# Substitutions in a nanobody against a bacterial YcfA family protein

Target, a bacterial YcfA family protein: MLLSCLFRKNSFKGINIWETLQNLSIDPMKVKEIISIIEDDGWYLVRIRGSHRQYKHLTKVGLVTIPGKLSDDLAPGTLNNILKQSGLK

Starting nanobody, numbered sequentially along the chain: QVQLVESGGGLVQPGGSLRLSCVASGFTSSGYVYNWFRQAPGKEREFVAGVSEITGRTYYADSVKGRFTVSRDDAKNTVYLQMNSLKPEDTGVYYCKRFEEEEDYELWGQGTQVTVSS

Structure prediction before any mutation:
């Protein structure tokens, strides 16, 4: 069984993202906060349709879609999807 | 009626400078995000630079970083693009795009022509 090998030496994962994931159980992240994170990574707003904001990056492929109003709490599953789409996870 | 008017383009030699303006009128609030785009003949419209009230930051395409600066004057409902060290590849029609906090009017002006040629 190889599961014990999977818990080795990944001490250098993105520190801010790791702290964000750990803080979800204490204080949920706002939509506005994840927007700030991806904008700092170089994503720019290209469209708003309904309550969905779409972002592109100059060098990363694809779109990031962030649902909700700026003051809404962001569900952990939605946050995880945004981090995967933006390549921050 | 809402309107975006870009101005300040012109013909300039390589290494020169221009300052573009984007004046917003008919809106009831300040813009939340402003992005500059440009379109060269035969190419798709591309992102150049922007400013976001969410972060208070400006950000730039790699091709213009260090040469272009975005700023805004909310009292005049205006955003500026200062373009320095201009190159022939900066030639194109420049457009601004404005987003409200929760709305996208999908509004484009006629743009302003920038031509960099010796």

All structures and binding effects described here were predicted by computer, and none was measured in the laboratory.

Trial 1. Changing the binder's phenylalanine 99 to proline, glutamate 102 to aspartate and aspartate 104 to glutamate, all in CDR3, was predicted to destabilize the complex relative to the starting design, the first baseline. Phe99 had lain across target Leu45 through Ile48, whereas proline reached only Leu45 and Val46. Residue 102 lost its salt bridge to target Arg53, and residue 104 let go of the target. Binder Glu100 and Asp102 made new polar contacts along target Val46 to Gly50, apparently too little compensation.

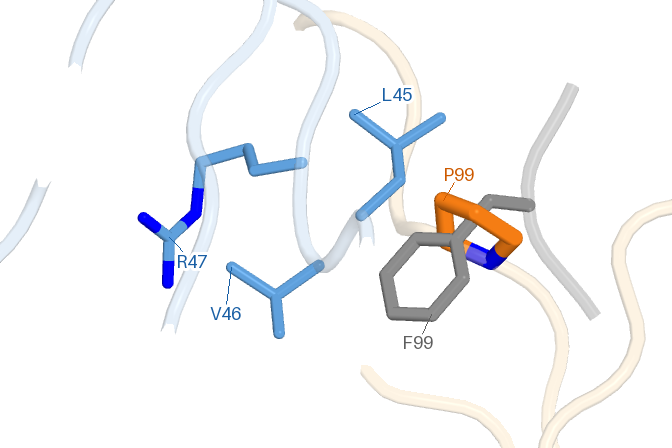
Phenylalanine 99 to proline beside target Leu45, Val46 and Arg47, with the old binder laid onto the new pose (old side chain gray, new one orange, target residues blue). The close-ups each come from a single predicted structure, whose polar contacts are dashed; only those that persist from model to model count as bonds in the text.

Trial 2. Asparagine 35 to methionine in CDR1, with threonine 55 to histidine in CDR2, was expected to hurt badly. Asn35 had hydrogen-bonded to the backbone of target Leu45, and Thr55 had rested against target Ser36 while hydrogen-bonding to Glu39. Disrupting those bonds may have mattered, but the variant could not be placed reliably on the target.

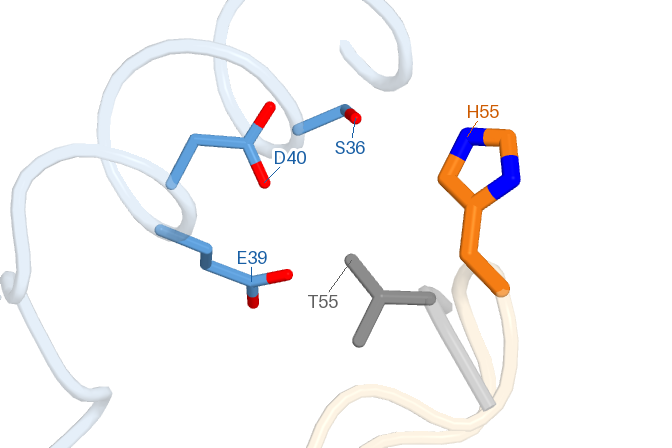
Threonine 55 to histidine, with target Ser36, Glu39 and Asp40.

Trial 3. Together, isoleucine 54 to phenylalanine, arginine 57 to tyrosine and glutamate 106 to tyrosine were predicted to destabilize the complex severely. In CDR2, Ile54 had touched Ile35 on the target's helix and Arg57 had formed a salt bridge with its Asp40, while Glu106 in CDR3 only grazed the target. No dependable binding mode emerged. Tyrosine cannot replace arginine's charge, which offered one plausible cause.

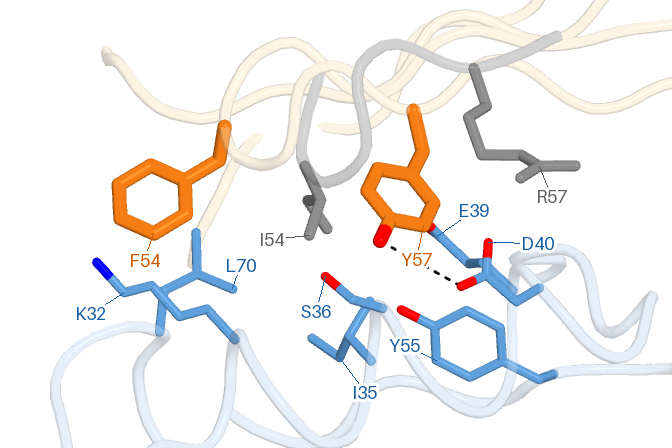
Isoleucine 54 to phenylalanine and arginine 57 to tyrosine, near target Ile35, Glu39 and Asp40.

Trial 4. Serine 52 to aspartate and tyrosine 59 to tryptophan, both in CDR2, were expected to hurt. Ser52 had hydrogen-bonded to target Glu39, and aspartate put a negative charge beside that same carboxylate. Trp59 kept the contact with target Tyr44 and added Glu39, but binder Ile54 and Thr55 lost contacts with the helix. Charge repulsion seemed the likelier problem, although the two substitutions were not separated.

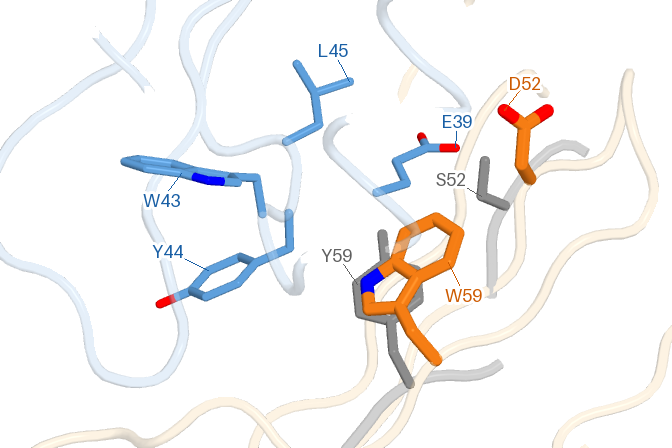
Tyrosine 59 to tryptophan and serine 52 to aspartate, with target Glu39, Trp43 and Tyr44.

Trial 5. On its own, phenylalanine 99 to methionine was predicted to destabilize the complex greatly. The ring had covered the target strand from Leu45 to Ile48, and with methionine the binder's position became uncertain. Hydrophobicity alone was apparently insufficient here, perhaps because a flexible, unbranched chain supported the loop poorly.

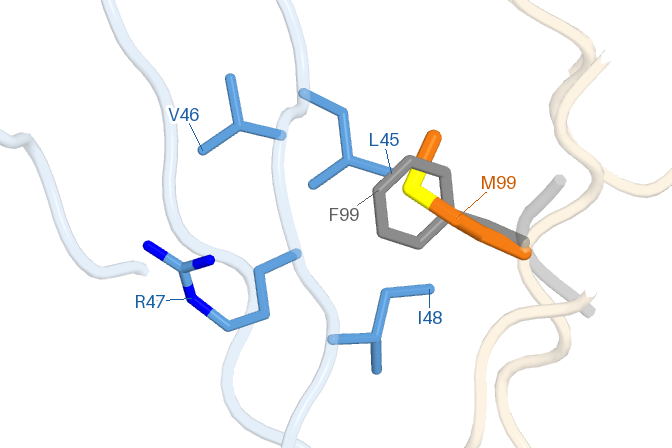
Phenylalanine 99 to methionine, alongside target Leu45 through Ile48.

Trial 6. A large destabilization was predicted for serine 52 to tryptophan. The substitution removed the hydroxyl that had bonded to target Glu39, and it left no trustworthy model of the complex. An indole was probably too bulky for the space serine had occupied.

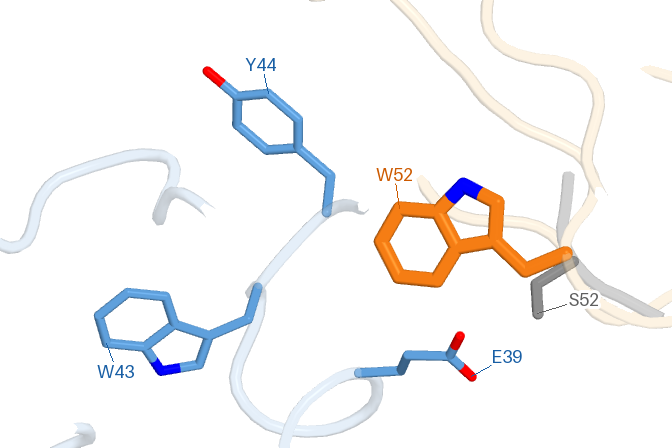
Serine 52 to tryptophan, near target Glu39, Trp43 and Tyr44.

Trial 7. Tyrosine 59 to methionine was expected to help. Tyrosine had leaned on target Tyr44, whereas methionine also reached Glu39, Gly42, Trp43 and Leu58. Its flexible chain may have followed the surface between the target's helix and strand more closely in this design. The Met59 variant became the baseline.

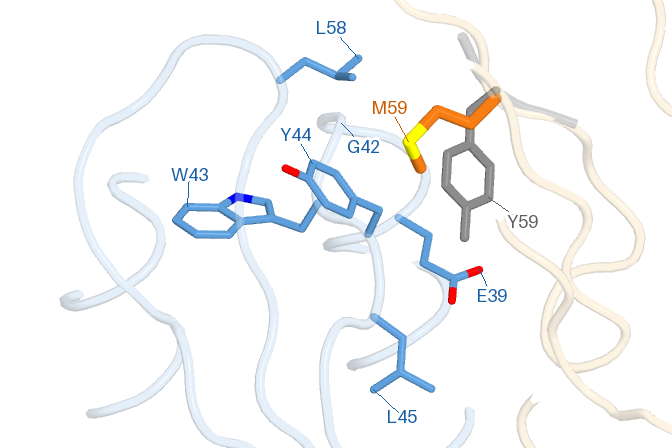
Tyrosine 59 to methionine, among target Glu39, Gly42, Trp43, Tyr44 and Leu58.

Trial 8. In CDR3, phenylalanine 99 to leucine, glutamate 101 to leucine and aspartate 104 to phenylalanine were jointly predicted to stabilize the complex. Leu99 still covered target Leu45, Arg47 and Ile48. Leu101 kept the backbone hydrogen bond to target Arg53 and the contact with Leu70, adding packing against Leu45 and Arg53. Phe104 gave up aspartate's hydrogen bond to the target backbone but spread over Ile48, Ser51 and Arg53, and binder Lys97 gained a bond to the backbone of target Val46. Replacing two carboxylates with nonpolar groups plausibly suited this partly hydrophobic surface, though no single substitution could be credited. All three were carried forward.

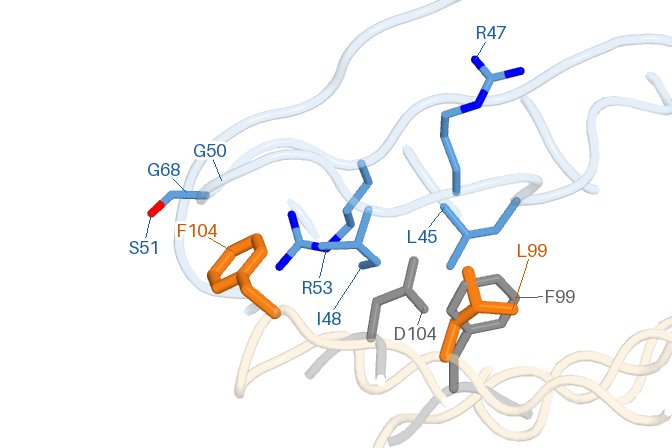
Phenylalanine 99 to leucine and aspartate 104 to phenylalanine, with target Leu45, Ile48, Ser51 and Arg53.

Trial 9. Tyrosine 34 to valine in CDR1, paired with isoleucine 54 to leucine in CDR2, was expected to help. Residue 34 had no persistent target contact in either form. In the baseline Ile54 only brushed the target's helix, while leucine settled against target Leu70, although binder Leu101 lost some packing. The gain could have come from the new hydrophobic contact or from an indirect effect of Val34. Both entered the baseline.

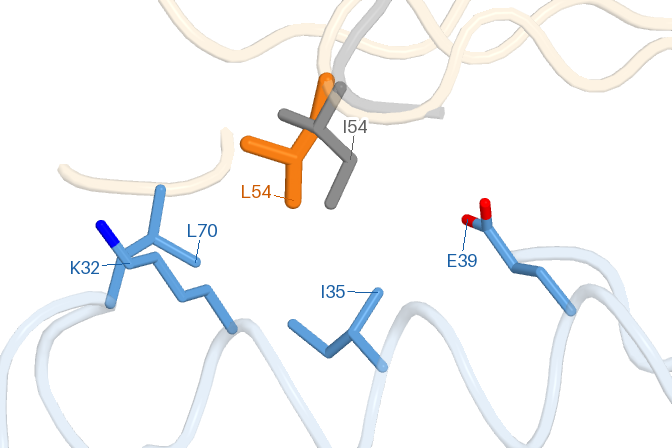
Isoleucine 54 to leucine, near target Lys32, Ile35, Glu39 and Leu70.

Trial 10. Changing phenylalanine 104 to threonine was predicted to destabilize the complex. The ring had spanned target Ile48, Ser51, His52 and Arg53, of which threonine retained only Ser51. Binder Leu54 also lost target Leu70, and binder Glu102 lost target Lys69. This single substitution suggested that position 104 needed a broad side chain to cover its patch.

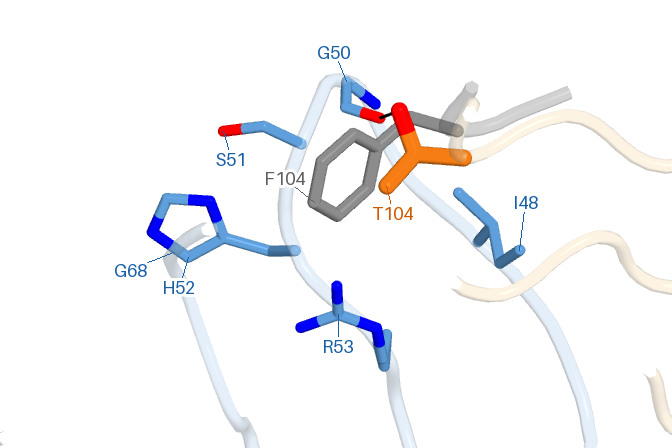
Phenylalanine 104 to threonine, beside target Ile48, Ser51, His52 and Arg53.

Trial 11. Serine 52 to tyrosine was expected to hurt. Tyrosine lay against target Glu39 and Tyr44, but serine's hydrogen bond to Glu39 disappeared, as did the contact of binder Leu54 with target Leu70. The added packing apparently did not make up for a small, well-placed hydroxyl.

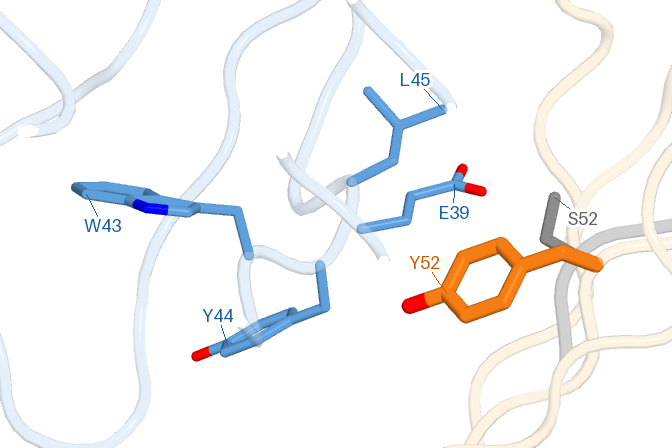
Serine 52 to tyrosine, with target Glu39, Trp43, Tyr44 and Leu45.

Trial 12. The combination of arginine 57 to serine, leucine 99 to threonine and glutamate 102 to arginine was predicted to destabilize the complex. Ser57 made a hydrogen bond to target Asp40 in place of the salt bridge, and Thr99 no longer reached target Arg47. Arg102 stayed against target Leu70 but lost the bond to its backbone and the contact with Lys69, possibly through charge repulsion. Binder Ser52 also lost its bond to target Glu39, so several losses could have contributed.

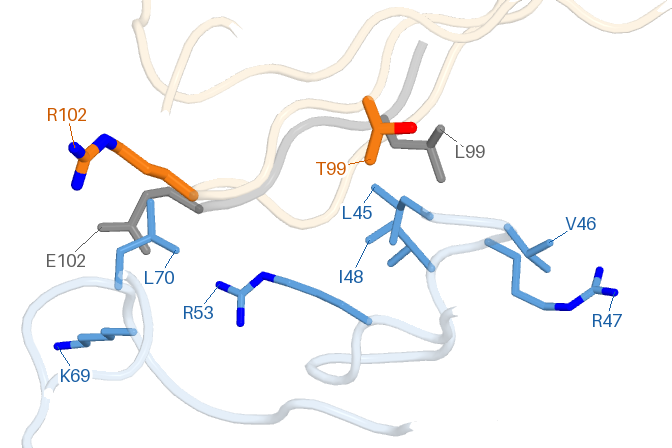
Leucine 99 to threonine and glutamate 102 to arginine, with target Leu45, Arg47, Ile48, Lys69 and Leu70.

Trial 13. Methionine 59 to glutamine, glutamate 100 to tyrosine and phenylalanine 104 to threonine were together expected to hurt. The more polar Gln59 kept target Gly42 but lost Tyr44 and Leu58, while residue 100 merely skimmed target Ile48 either way. Thr104 lost target His52 and Arg53, and since it had been unfavorable alone, it may have explained much of the result.

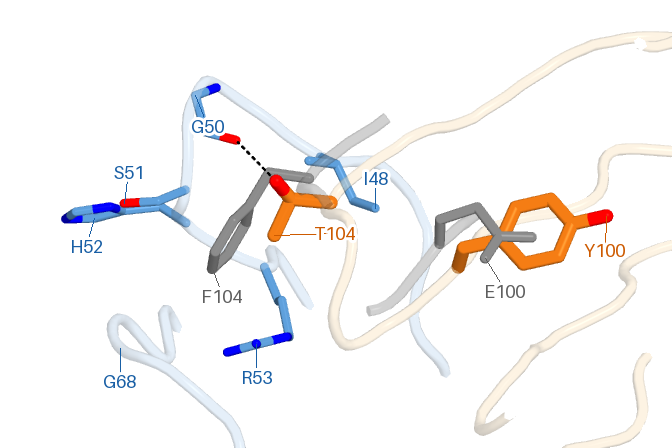
Phenylalanine 104 to threonine and glutamate 100 to tyrosine, near target Ile48, Ser51, His52 and Arg53.

Trial 14. Serine 52 to glutamate, phenylalanine 104 to glutamate and glutamate 106 to arginine were predicted to destabilize the complex drastically. In the baseline, Ser52 bonded to target Glu39, Phe104 covered the patch around target Ile48, and Glu106 bonded to that isoleucine's backbone. The variant had no reliable placement, but an acid beside Glu39 and a charge in place of the ring were both likely liabilities.

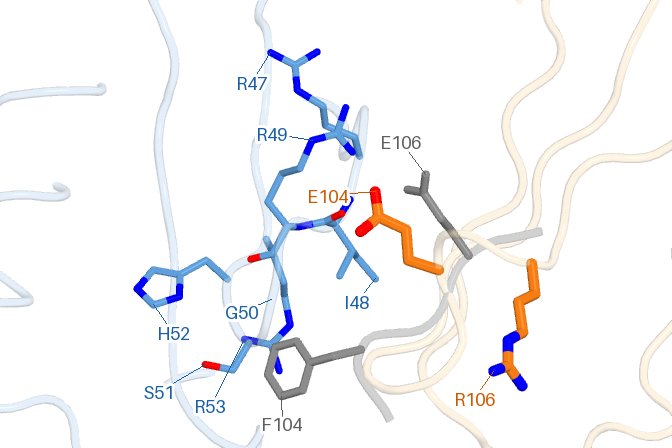
Phenylalanine 104 to glutamate and glutamate 106 to arginine, with the variant laid onto the earlier design's pose beside target Arg47 through Arg53.

Trial 15. Changing leucine 101 to tyrosine and phenylalanine 104 to leucine was expected to hurt. Tyr101 kept leucine's interactions and added target Ile35, Leu45 and a hydrogen bond to Glu39. Leu104 lost target His52, and binder Glu102 lost target Lys69. The contacts did not clearly explain the outcome, though removing the ring at 104 may again have been costly.

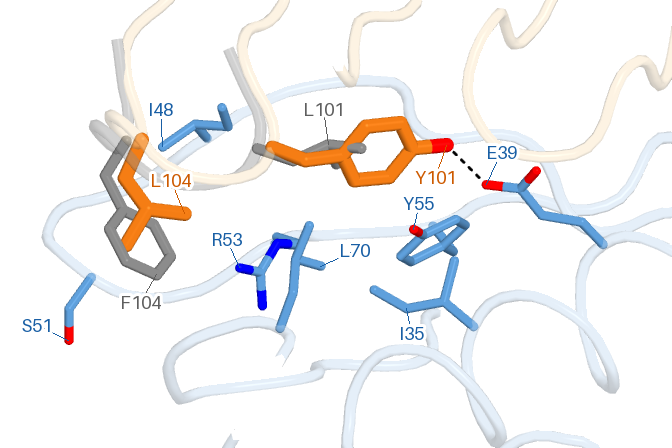
Leucine 101 to tyrosine and phenylalanine 104 to leucine, with target Ile35, Glu39, Ile48, Arg53 and Leu70.

Trial 16. Asparagine 35 to leucine was predicted to leave stability about unchanged. The hydrogen bond to the backbone of target Leu45 gave way to packing against Tyr44 and Val46, seemingly an even exchange. The baseline kept Asn35.

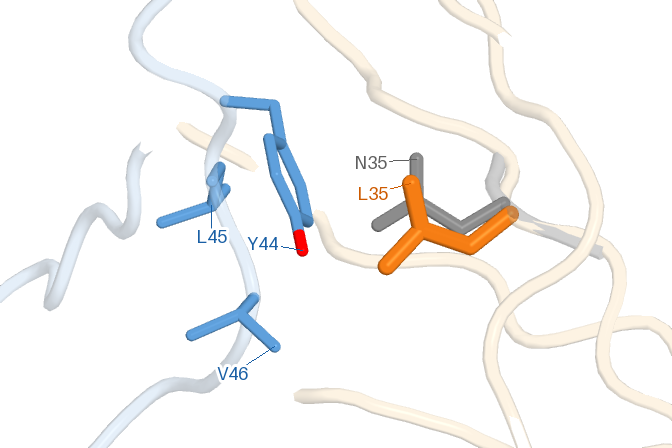
Asparagine 35 to leucine, beside target Tyr44, Leu45 and Val46.

Trial 17. Reverting methionine 59 to tyrosine was expected neither to help nor to hurt appreciably. Tyrosine lost target Leu58, but this time it lay against Gly42, Trp43 and Tyr44 and hydrogen-bonded to the backbones of Glu39 and Trp43. Methionine's earlier advantage therefore seemed to depend on the surrounding sequence. Met59 was retained.

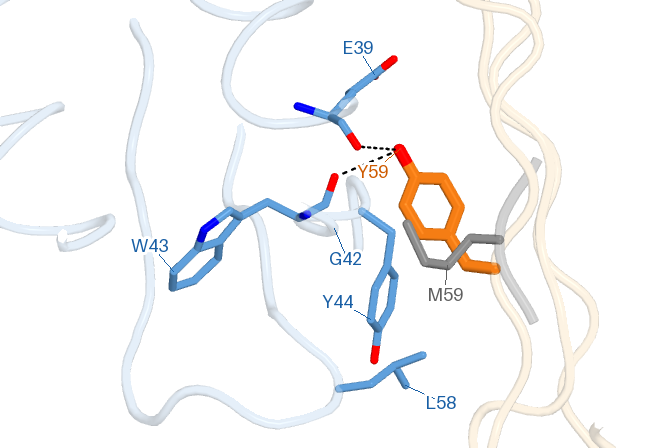
Methionine 59 to tyrosine, among target Glu39, Gly42, Trp43, Tyr44 and Leu58.

The best design overall came from trial 9 and differed from the start at Val34, Leu54, Met59, Leu99, Leu101 and Phe104. It was predicted to form a far more stable complex than the starting nanobody, with a confidently modelled interface.

Final nanobody: QVQLVESGGGLVQPGGSLRLSCVASGFTSSGYVVNWFRQAPGKEREFVAGVSELTGRTMYADSVKGRFTVSRDDAKNTVYLQMNSLKPEDTGVYYCKRLELEEFYELWGQGTQVTVSS

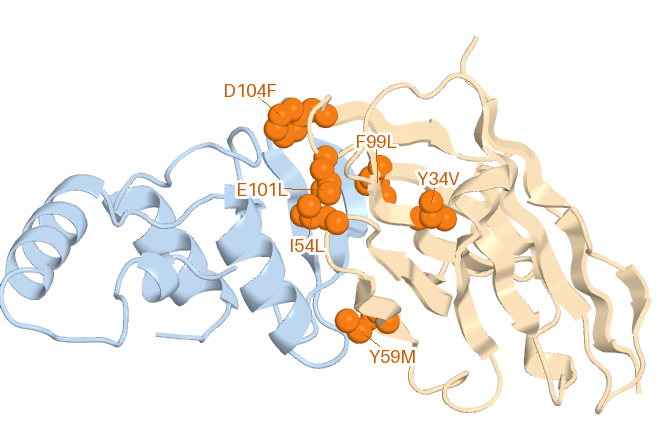
The whole final complex, with the target pale blue, the binder pale orange and the side chains that differ from the start as orange spheres.

Against this target, the predictions favored a nonpolar CDR3 face over the target's Leu45, Ile48, Arg53 and Leu70. That meant leucine at binder positions 99 and 101 and, best supported, phenylalanine at 104. Phenylalanine also served at 99, but methionine was strongly disfavored, and proline and threonine appeared there only in unfavorable combinations. Around this face, binder Lys97, Glu102 and Glu106 hydrogen-bonded to the target's backbone.

At the target's acidic helix, the predictions favored polar partners from CDR2: the small hydroxyls of Ser52 and Thr55 for target Glu39, and Arg57 for target Asp40. Binder Leu54 met target Leu70, though its effect was never separated from that of Val34. The surface around target Tyr44, which framework Phe47 also covered, was more tolerant, accepting methionine or tyrosine at binder position 59 and asparagine or leucine at 35. The predictions argued most consistently against bulky or acidic residues at binder position 52 and against giving up the ring at 104.